Client: What surface does the binder cover on this MBL fold metallo-hydrolase from a Chloroflexota bacterium? These are the starting sequences.

Target: MAVIHSDGLEIRKIRIGSFDNCCYVLVCPDTGESVIVDTPAEPEKILAEAEGTKVVGILMTHCHMDHILGHKVVKEATGAPVWVHPSEADILPLAPEHEFQHEGQVTFGSITLRTIHVPGHTTGGTSLLWRDHLFSGDVLFPNGPGRTTSPENFQQLVEMLGQRIFTLPEDVKVHPGHGEDTVMGREKDQFADFSKRSHKPDLCGNVLWRDA

Binder, a 93-residue minibinder: SREMEEELEIVEELREKAEELRESAKNDKQREVVDEMEEKIDELEELVEEGASDIEIGRKMFEIVVLGYDDDDFSREALDKLLRIAMKYEAMR

Here is the predicted structure of the unmutated complex.
Amino acid sequence: MAVIHSDGLEIRKIRIGSFDNCCYVLVCPDTGESVIVDTPAEPEKILAEAEGTKVVGILMTHCHMDHILGHKVVKEATGAPVWVHPSEADILPLAPEHEFQHEGQVTFGSITLRTIHVPGHTTGGTSLLWRDHLFSGDVLFPNGPGRTTSPENFQQLVEMLGQRIFTLPEDVKVHPGHGEDTVMGREKDQFADFSKRSHKPDLCGNVLWRDA
Amino acid sequence: SREMEEELEIVEELREKAEELRESAKNDKQREVVDEMEEKIDELEELVEEGASDIEIGRKMFEIVVLGYDDDDFSREALDKLLRIAMKYEAMR
Repeated sequence: MAVIHSDGLEIRKIRIGSFDNCCYVLVCPDTGESVIVDTPAEPEKILAEAEGTKVVGILMTHCHMDHILGHKVVKEATGAPVWVHPSEADILPLAPEHEFQHEGQVTFGSITLRTIHVPGHTTGGTSLLWRDHLFSGDVLFPNGPGRTTSPENFQQLVEMLGQRIFTLPEDVKVHPGHGEDTVMGREKDQFADFSKRSHKPDLCGNVLWRDA
Repeated sequence: SREMEEELEIVEELREKAEELRESAKNDKQREVVDEMEEKIDELEELVEEGASDIEIGRKMFEIVVLGYDDDDFSREALDKLLRIAMKYEAMR
């Protein structure tokens, strides 16, 4: 676990499992209320990092199997309500209480997160924004977007990133669902270069902006 | 169909992995988990053969995988292989 930010919101980044899944415990410093972002394997580590806080929400960026392996354990231990995009609600082992909306909000203590629907990697991928911190799930990583399974899904993801994510300020920090952080300005620059080139119509899969 | 053939290949890979987990099982609790896993793999096969939706098939695959991860002390390496087999379905979508 690493505390990667503490001014106005405590952001605890937890990297676990063989797929280097990232989940986050976001703590309001004023109230001690917290939310958990994603529930991968090794839920006991997630619960340990949330200890001492009052968990008032479980926020699922998307429901690929590696992000939900610990879901039942975390839900049962915390009793907290679950948020997910409605198109992915049926995947979860327990029915969620709330559905994300594009340009919706989630509030805990004095913290408000803006919810941004970014389909393409999954149908219901949802990123969460607090000031200059974006919890991107698996839609954006250092050097590229999330994996897609068809050219149609890739084209959708690229369009949605352009319309909904790359409009954000350049100093926004990106906290993805796997691995290392990135910064919006860096990804915007690489995306601009990608967008100037012609690409094969069947492009999808694991794409890096610079290699495409 | 080609899609059904690919999905049934995934079902057979899951069965092979469940058999490996049974061979490595250390106690009756783990053997009971494998029993339940095999029952869900049979249910998955039926869903594939019936042409069930991607959501229904995906949910059944998740149920199979989570049994191995859910508080049992199976080899992490073996569980990761089970997860990778199930994630092949997500890649086919």

Consultant: Its third and fourth helices cover a helical patch containing the target's Met65, Ile68 and Leu69, bordered by loops carrying Ser18, Phe19, Pro93 and Thr149. All structures and binding effects here are computational predictions, with no experimental measurements behind them.

Client: The binder's Asp80, on helix 4, hydrogen-bonds to the target's Ser18. How does Asp80→Glu alter recognition?

Consultant: Predicted recognition worsens. The mutant has no reliable pose, so its contacts are unknown. Glutamate keeps the charge but is longer, which suggests that reach matters here.

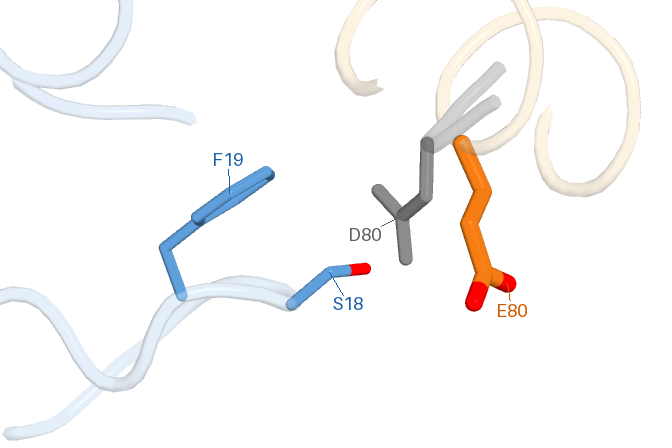
Asp80→Glu beside the target's Ser18 and Phe19, with the old side chain gray, the new one orange and target residues blue. The close-ups each come from a single predicted structure, whose polar contacts are dashed; the text goes by what most predictions agree on, which may be fewer bonds.

Client: Characterise the binding outcome of Asp80→Tyr, which changes that same partner of Ser18.

Consultant: Predicted binding is greatly impaired, and the placement is again uncertain. A bulky ring probably cannot reproduce the hydrogen bond of a short carboxylate.

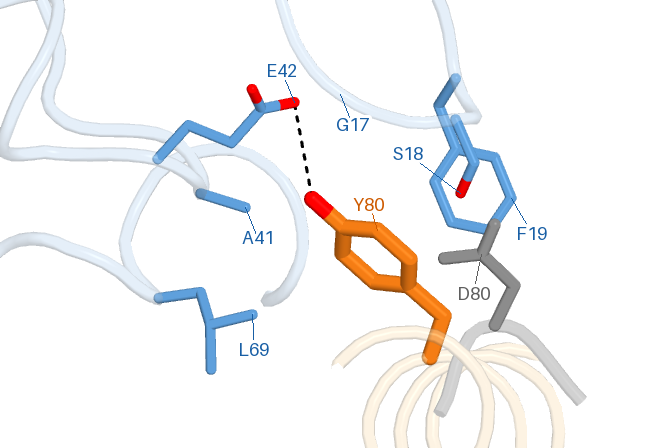
Asp80→Tyr with the target's Ser18, Phe19 and Glu42 among the surrounding residues.

Client: The binder's Met87, also on helix 4, rests against the target's Phe19. How does Met87→Trp compare with the running best?

Consultant: It probably underperforms by a wide margin. There is no dependable pose to inspect, but a large, rigid indole may not fit where a flexible chain does.

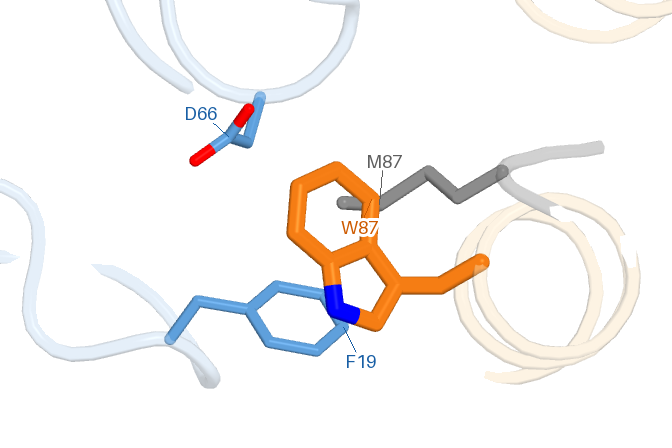
Met87→Trp near the target's Phe19 and Asp66.

Client: On binder helix 3, Phe62 lies against the target's Met65, Ile68, Leu69 and Pro93. What does Phe62→Lys do to recognition?

Consultant: Recognition is predicted to worsen, with no trustworthy pose. Those neighbours are nonpolar, so replacing the ring with a charged chain likely sacrifices hydrophobic packing. The starting design remains the running best.

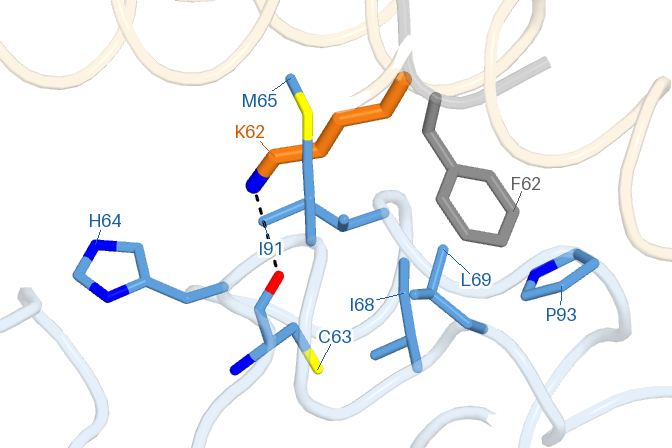
Phe62→Lys with the target's Met65, Ile68, Leu69 and Pro93.

Client: The binder's Ala91, near the end of helix 4, only grazes the target's Arg147 and Thr149. What is the binding outcome of Ala91→Asp?

Consultant: Predicted binding improves. Asp91 forms a salt bridge with Arg147, and the binder's Glu90 gains contact with the target's Met65. Pairing with a positive charge that alanine cannot use is the likely benefit. This mutant becomes the running best.

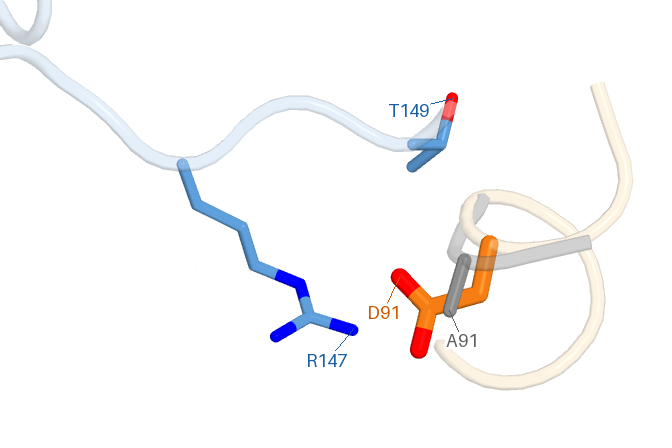
Ala91→Asp beside the target's Arg147 and Thr149.

Client: Evaluate Phe62→Tyr, at the binder ring that meets the target's Met65, Ile68, Leu69 and Pro93.

Consultant: It probably outperforms the running best, and is carried forward alongside Asp91. Tyr62 keeps Ile68 and Pro93, though its contacts with Met65 and Leu69 fade. Elsewhere, the binder's Val65, Leu83 and Met87 pick up the target's Met65, Leu69 and Asp66 respectively, while binder Arg76 slips from target Glu42. Unlike lysine, tyrosine preserves the ring, and the gain may come from the surrounding interface settling differently.

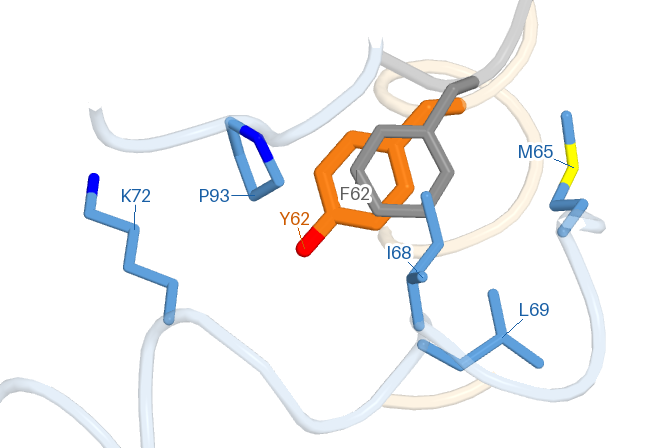
Phe62→Tyr among the target's Met65, Ile68, Leu69, Lys72 and Pro93.

Client: Ile55, on binder helix 3, touches the target's Asp90. How does Ile55→Val affect recognition?

Consultant: Predicted recognition is essentially unchanged. Valine still touches Asp90, and the binder's Arg76 regains the target's Glu42. Isoleucine's extra carbon seems to contribute little. The running best keeps Ile55.

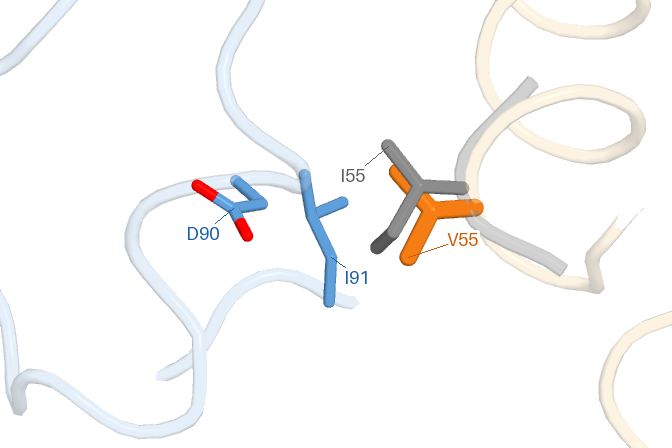
Ile55→Val near the target's Asp90 and Ile91.

Client: Leu83, on binder helix 4, sits among the target's Phe19, Met65, Asp66 and Leu69. Characterise binding with Leu83→Tyr.

Consultant: It is predicted to be severely impaired. Tyrosine keeps Phe19, Met65 and Asp66, even hydrogen-bonding to Asp66, but loses Leu69. The binder's Met87 also leaves Asp66, and its Glu90 loses a hydrogen bond to the backbone of target Met65. The ring probably disturbs the seating of the helix, costing more than the new bond repays.

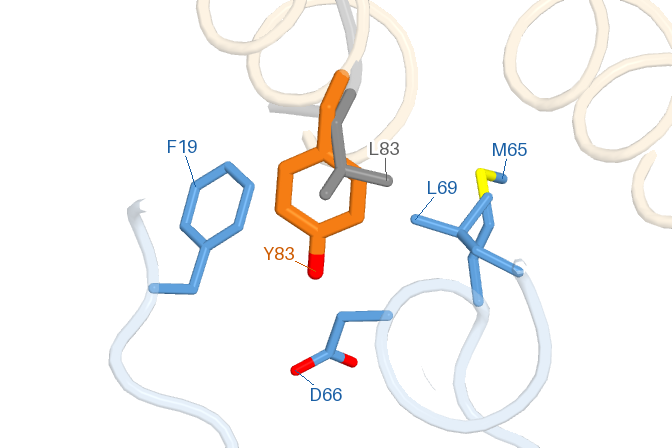
Leu83→Tyr among the target's Phe19, Met65, Asp66 and Leu69.

Client: The binder's Arg76, on helix 4, just brushes the target's Glu42. How does Arg76→His measure up?

Consultant: It probably matches the running best, and is not adopted. Histidine lies against Glu42, but that contact appears to be worth little.

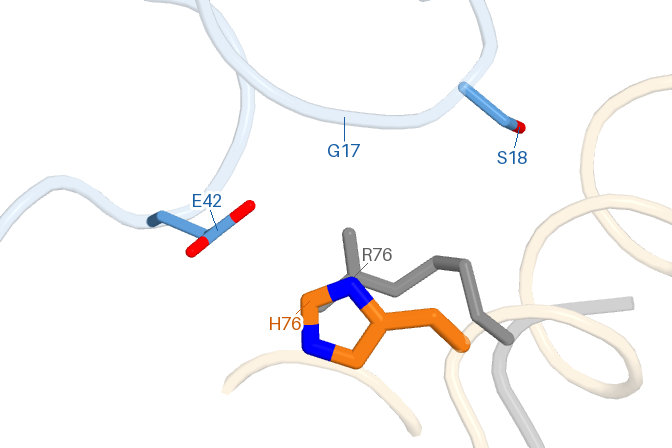
Arg76→His near the target's Gly17, Ser18 and Glu42.

Client: How does Leu83→Ile alter recognition, given the binder leucine's contacts with the target's Phe19, Met65, Asp66 and Leu69?

Consultant: Predicted recognition worsens sharply. Isoleucine retains only Phe19 and Leu69. The binder's Tyr69 loses the target's Ala41 and Leu69, and its Met87 loses Asp66. New contacts from binder Arg59, Tyr62 and Arg93, to target Leu92, Met65 and Thr149 respectively, do not compensate. Isoleucine is leucine's size but branches nearer the backbone, so, taken with tyrosine, this suggests the site selects for shape.

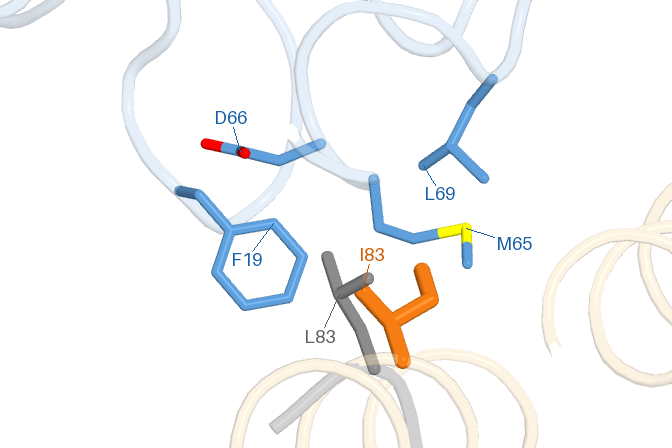
Leu83→Ile with the target's Phe19, Met65, Asp66 and Leu69.

Client: Met37, on binder helix 2, has no lasting contact with the target. What is the binding outcome of Met37→Ile?

Consultant: Predicted binding is about the same. Isoleucine makes no persistent contact either, which likely explains the indifference. Met37 stays.

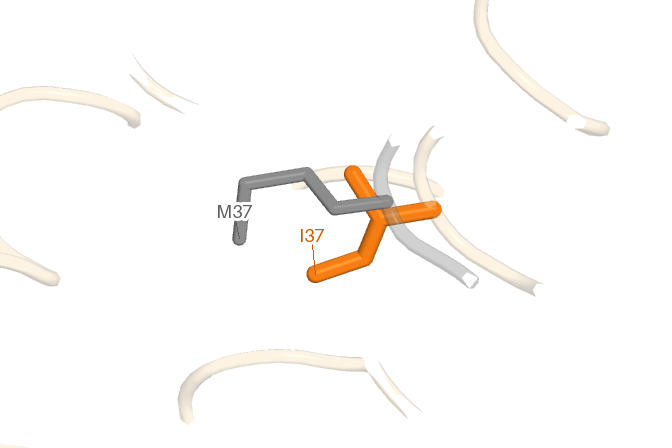
Met37→Ile, with no target residue close enough to be drawn.

Client: The binder's Glu90, on helix 4, contacts the target's His64 and Met65 and hydrogen-bonds to the Met65 backbone. Evaluate Glu90→Val.

Consultant: It probably falls far below the running best. Valine hardly reaches His64 and loses Met65, hydrogen bond included. The binder's Met87 gains Met65, but its Leu83 loses the target's Asp66. A short, nonpolar side chain apparently cannot replace glutamate's reach and polar tip.

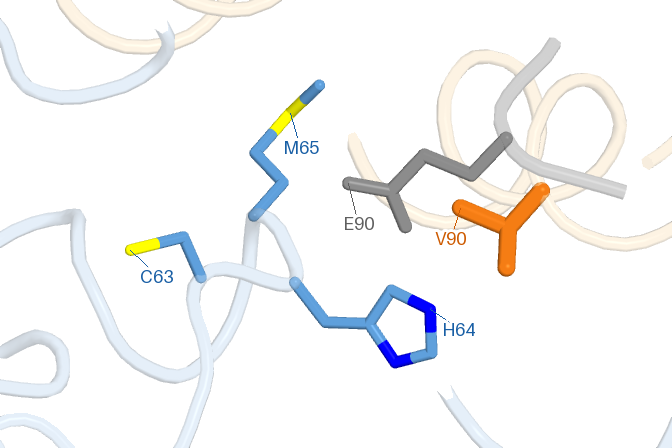
Glu90→Val beside the target's Cys63, His64 and Met65.

Client: Arg59, on binder helix 3, hydrogen-bonds to the backbone of the target's Asp90. What happens to recognition with Arg59→His?

Consultant: Predicted recognition improves. His59 hydrogen-bonds to the backbone at the target's Asp90, Ile91 and Leu92, and the binder's Tyr62 gains a hydrogen bond to the backbone of target Leu69. A compact polar ring may suit this stretch better than a long, mobile chain. His59 joins Tyr62 and Asp91 in the running best.

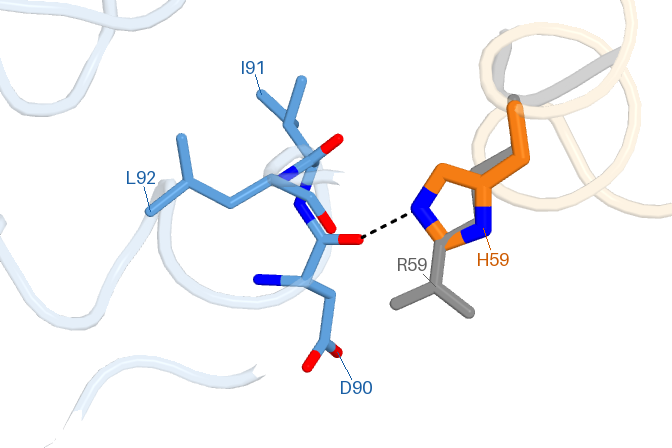
Arg59→His beside the target's Asp90, Ile91 and Leu92.

Client: The binder's Asp80 now touches the target's Phe19 as well as bonding to Ser18. Characterise binding with Asp80→Phe.

Consultant: Predicted binding is impaired. Phenylalanine keeps the Phe19 contact but cannot bond to Ser18, and a new salt bridge between binder Arg76 and target Glu42 does not rescue it. Together with glutamate and tyrosine, this points to a need for a short hydrogen-bonding side chain.

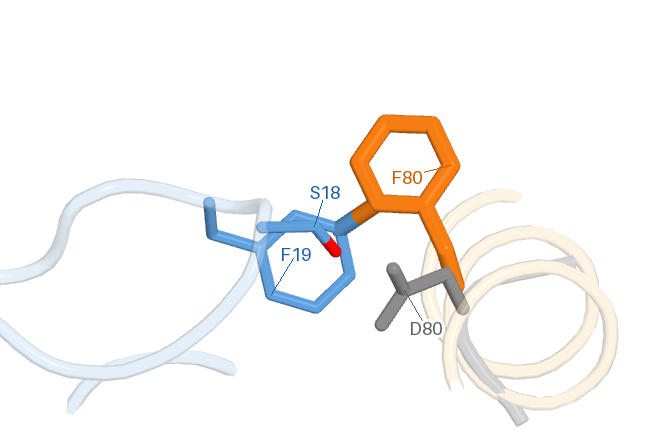
Asp80→Phe beside the target's Ser18 and Phe19.

Client: The binder's Met87 leans on the target's Phe19. How does Met87→Gln compare with the running best?

Consultant: It probably matches it, and is not kept. Glutamine only skims Phe19 and the target's Asp66, so close packing here seems dispensable. Given the tryptophan result, a slim, flexible shape may matter more than hydrophobicity.

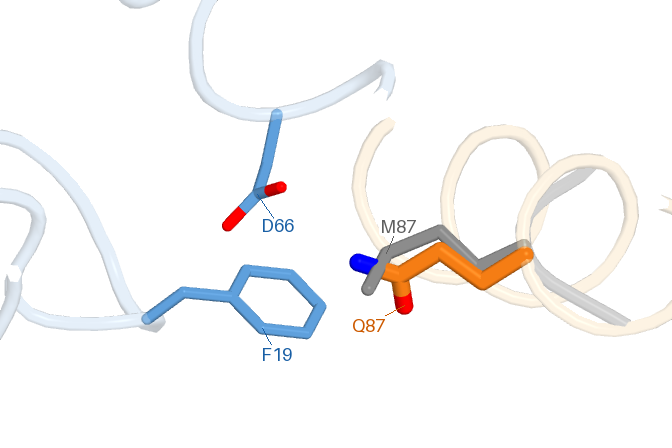
Met87→Gln near the target's Phe19 and Asp66.

Client: Which design is best overall?

Consultant: The one carrying Arg59→His + Phe62→Tyr + Ala91→Asp. It is predicted to bind far better than the starting design, and its modelled interface is confident.

Its sequence is: SREMEEELEIVEELREKAEELRESAKNDKQREVVDEMEEKIDELEELVEEGASDIEIGHKMYEIVVLGYDDDDFSREALDKLLRIAMKYEDMR

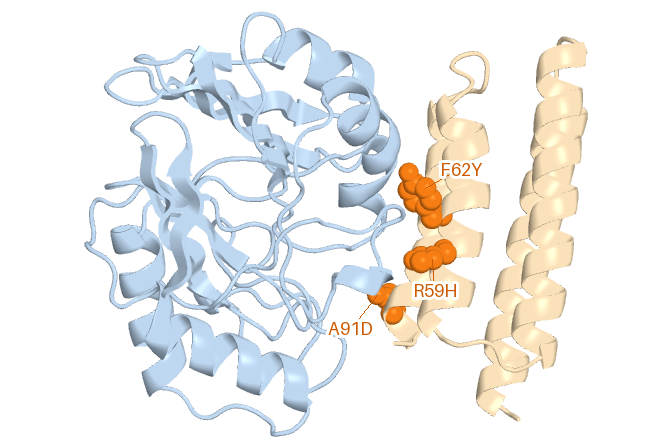
The whole final complex, with the target pale blue, the binder pale orange and the side chains that differ from the start as orange spheres.

Client: So what does this target want from a binder?

Consultant: The predictions favor a hydrophobic centre with well-placed polar contacts around it. At the centre, they favor an aromatic ring at binder position 62, preferably tyrosine, against the target's Met65, Ile68, Leu69 and Pro93, and leucine at binder position 83, between the target's Phe19, Met65, Asp66 and Leu69.

Around these, they favor binder Asp80 for target Ser18, binder Glu90 for the backbone of target Met65, binder His59 for the target backbone from Asp90 to Leu92, and binder Asp91 for target Arg147. Binder positions 37, 55 and 76 tolerate the substitutions tried, and position 87 accepts methionine or glutamine.

In the binder, the predictions argue against lysine at 62, longer or aromatic side chains at 80, tyrosine or isoleucine at 83, tryptophan at 87 and valine at 90. Even a conservative substitution can be costly here when it changes reach or branching.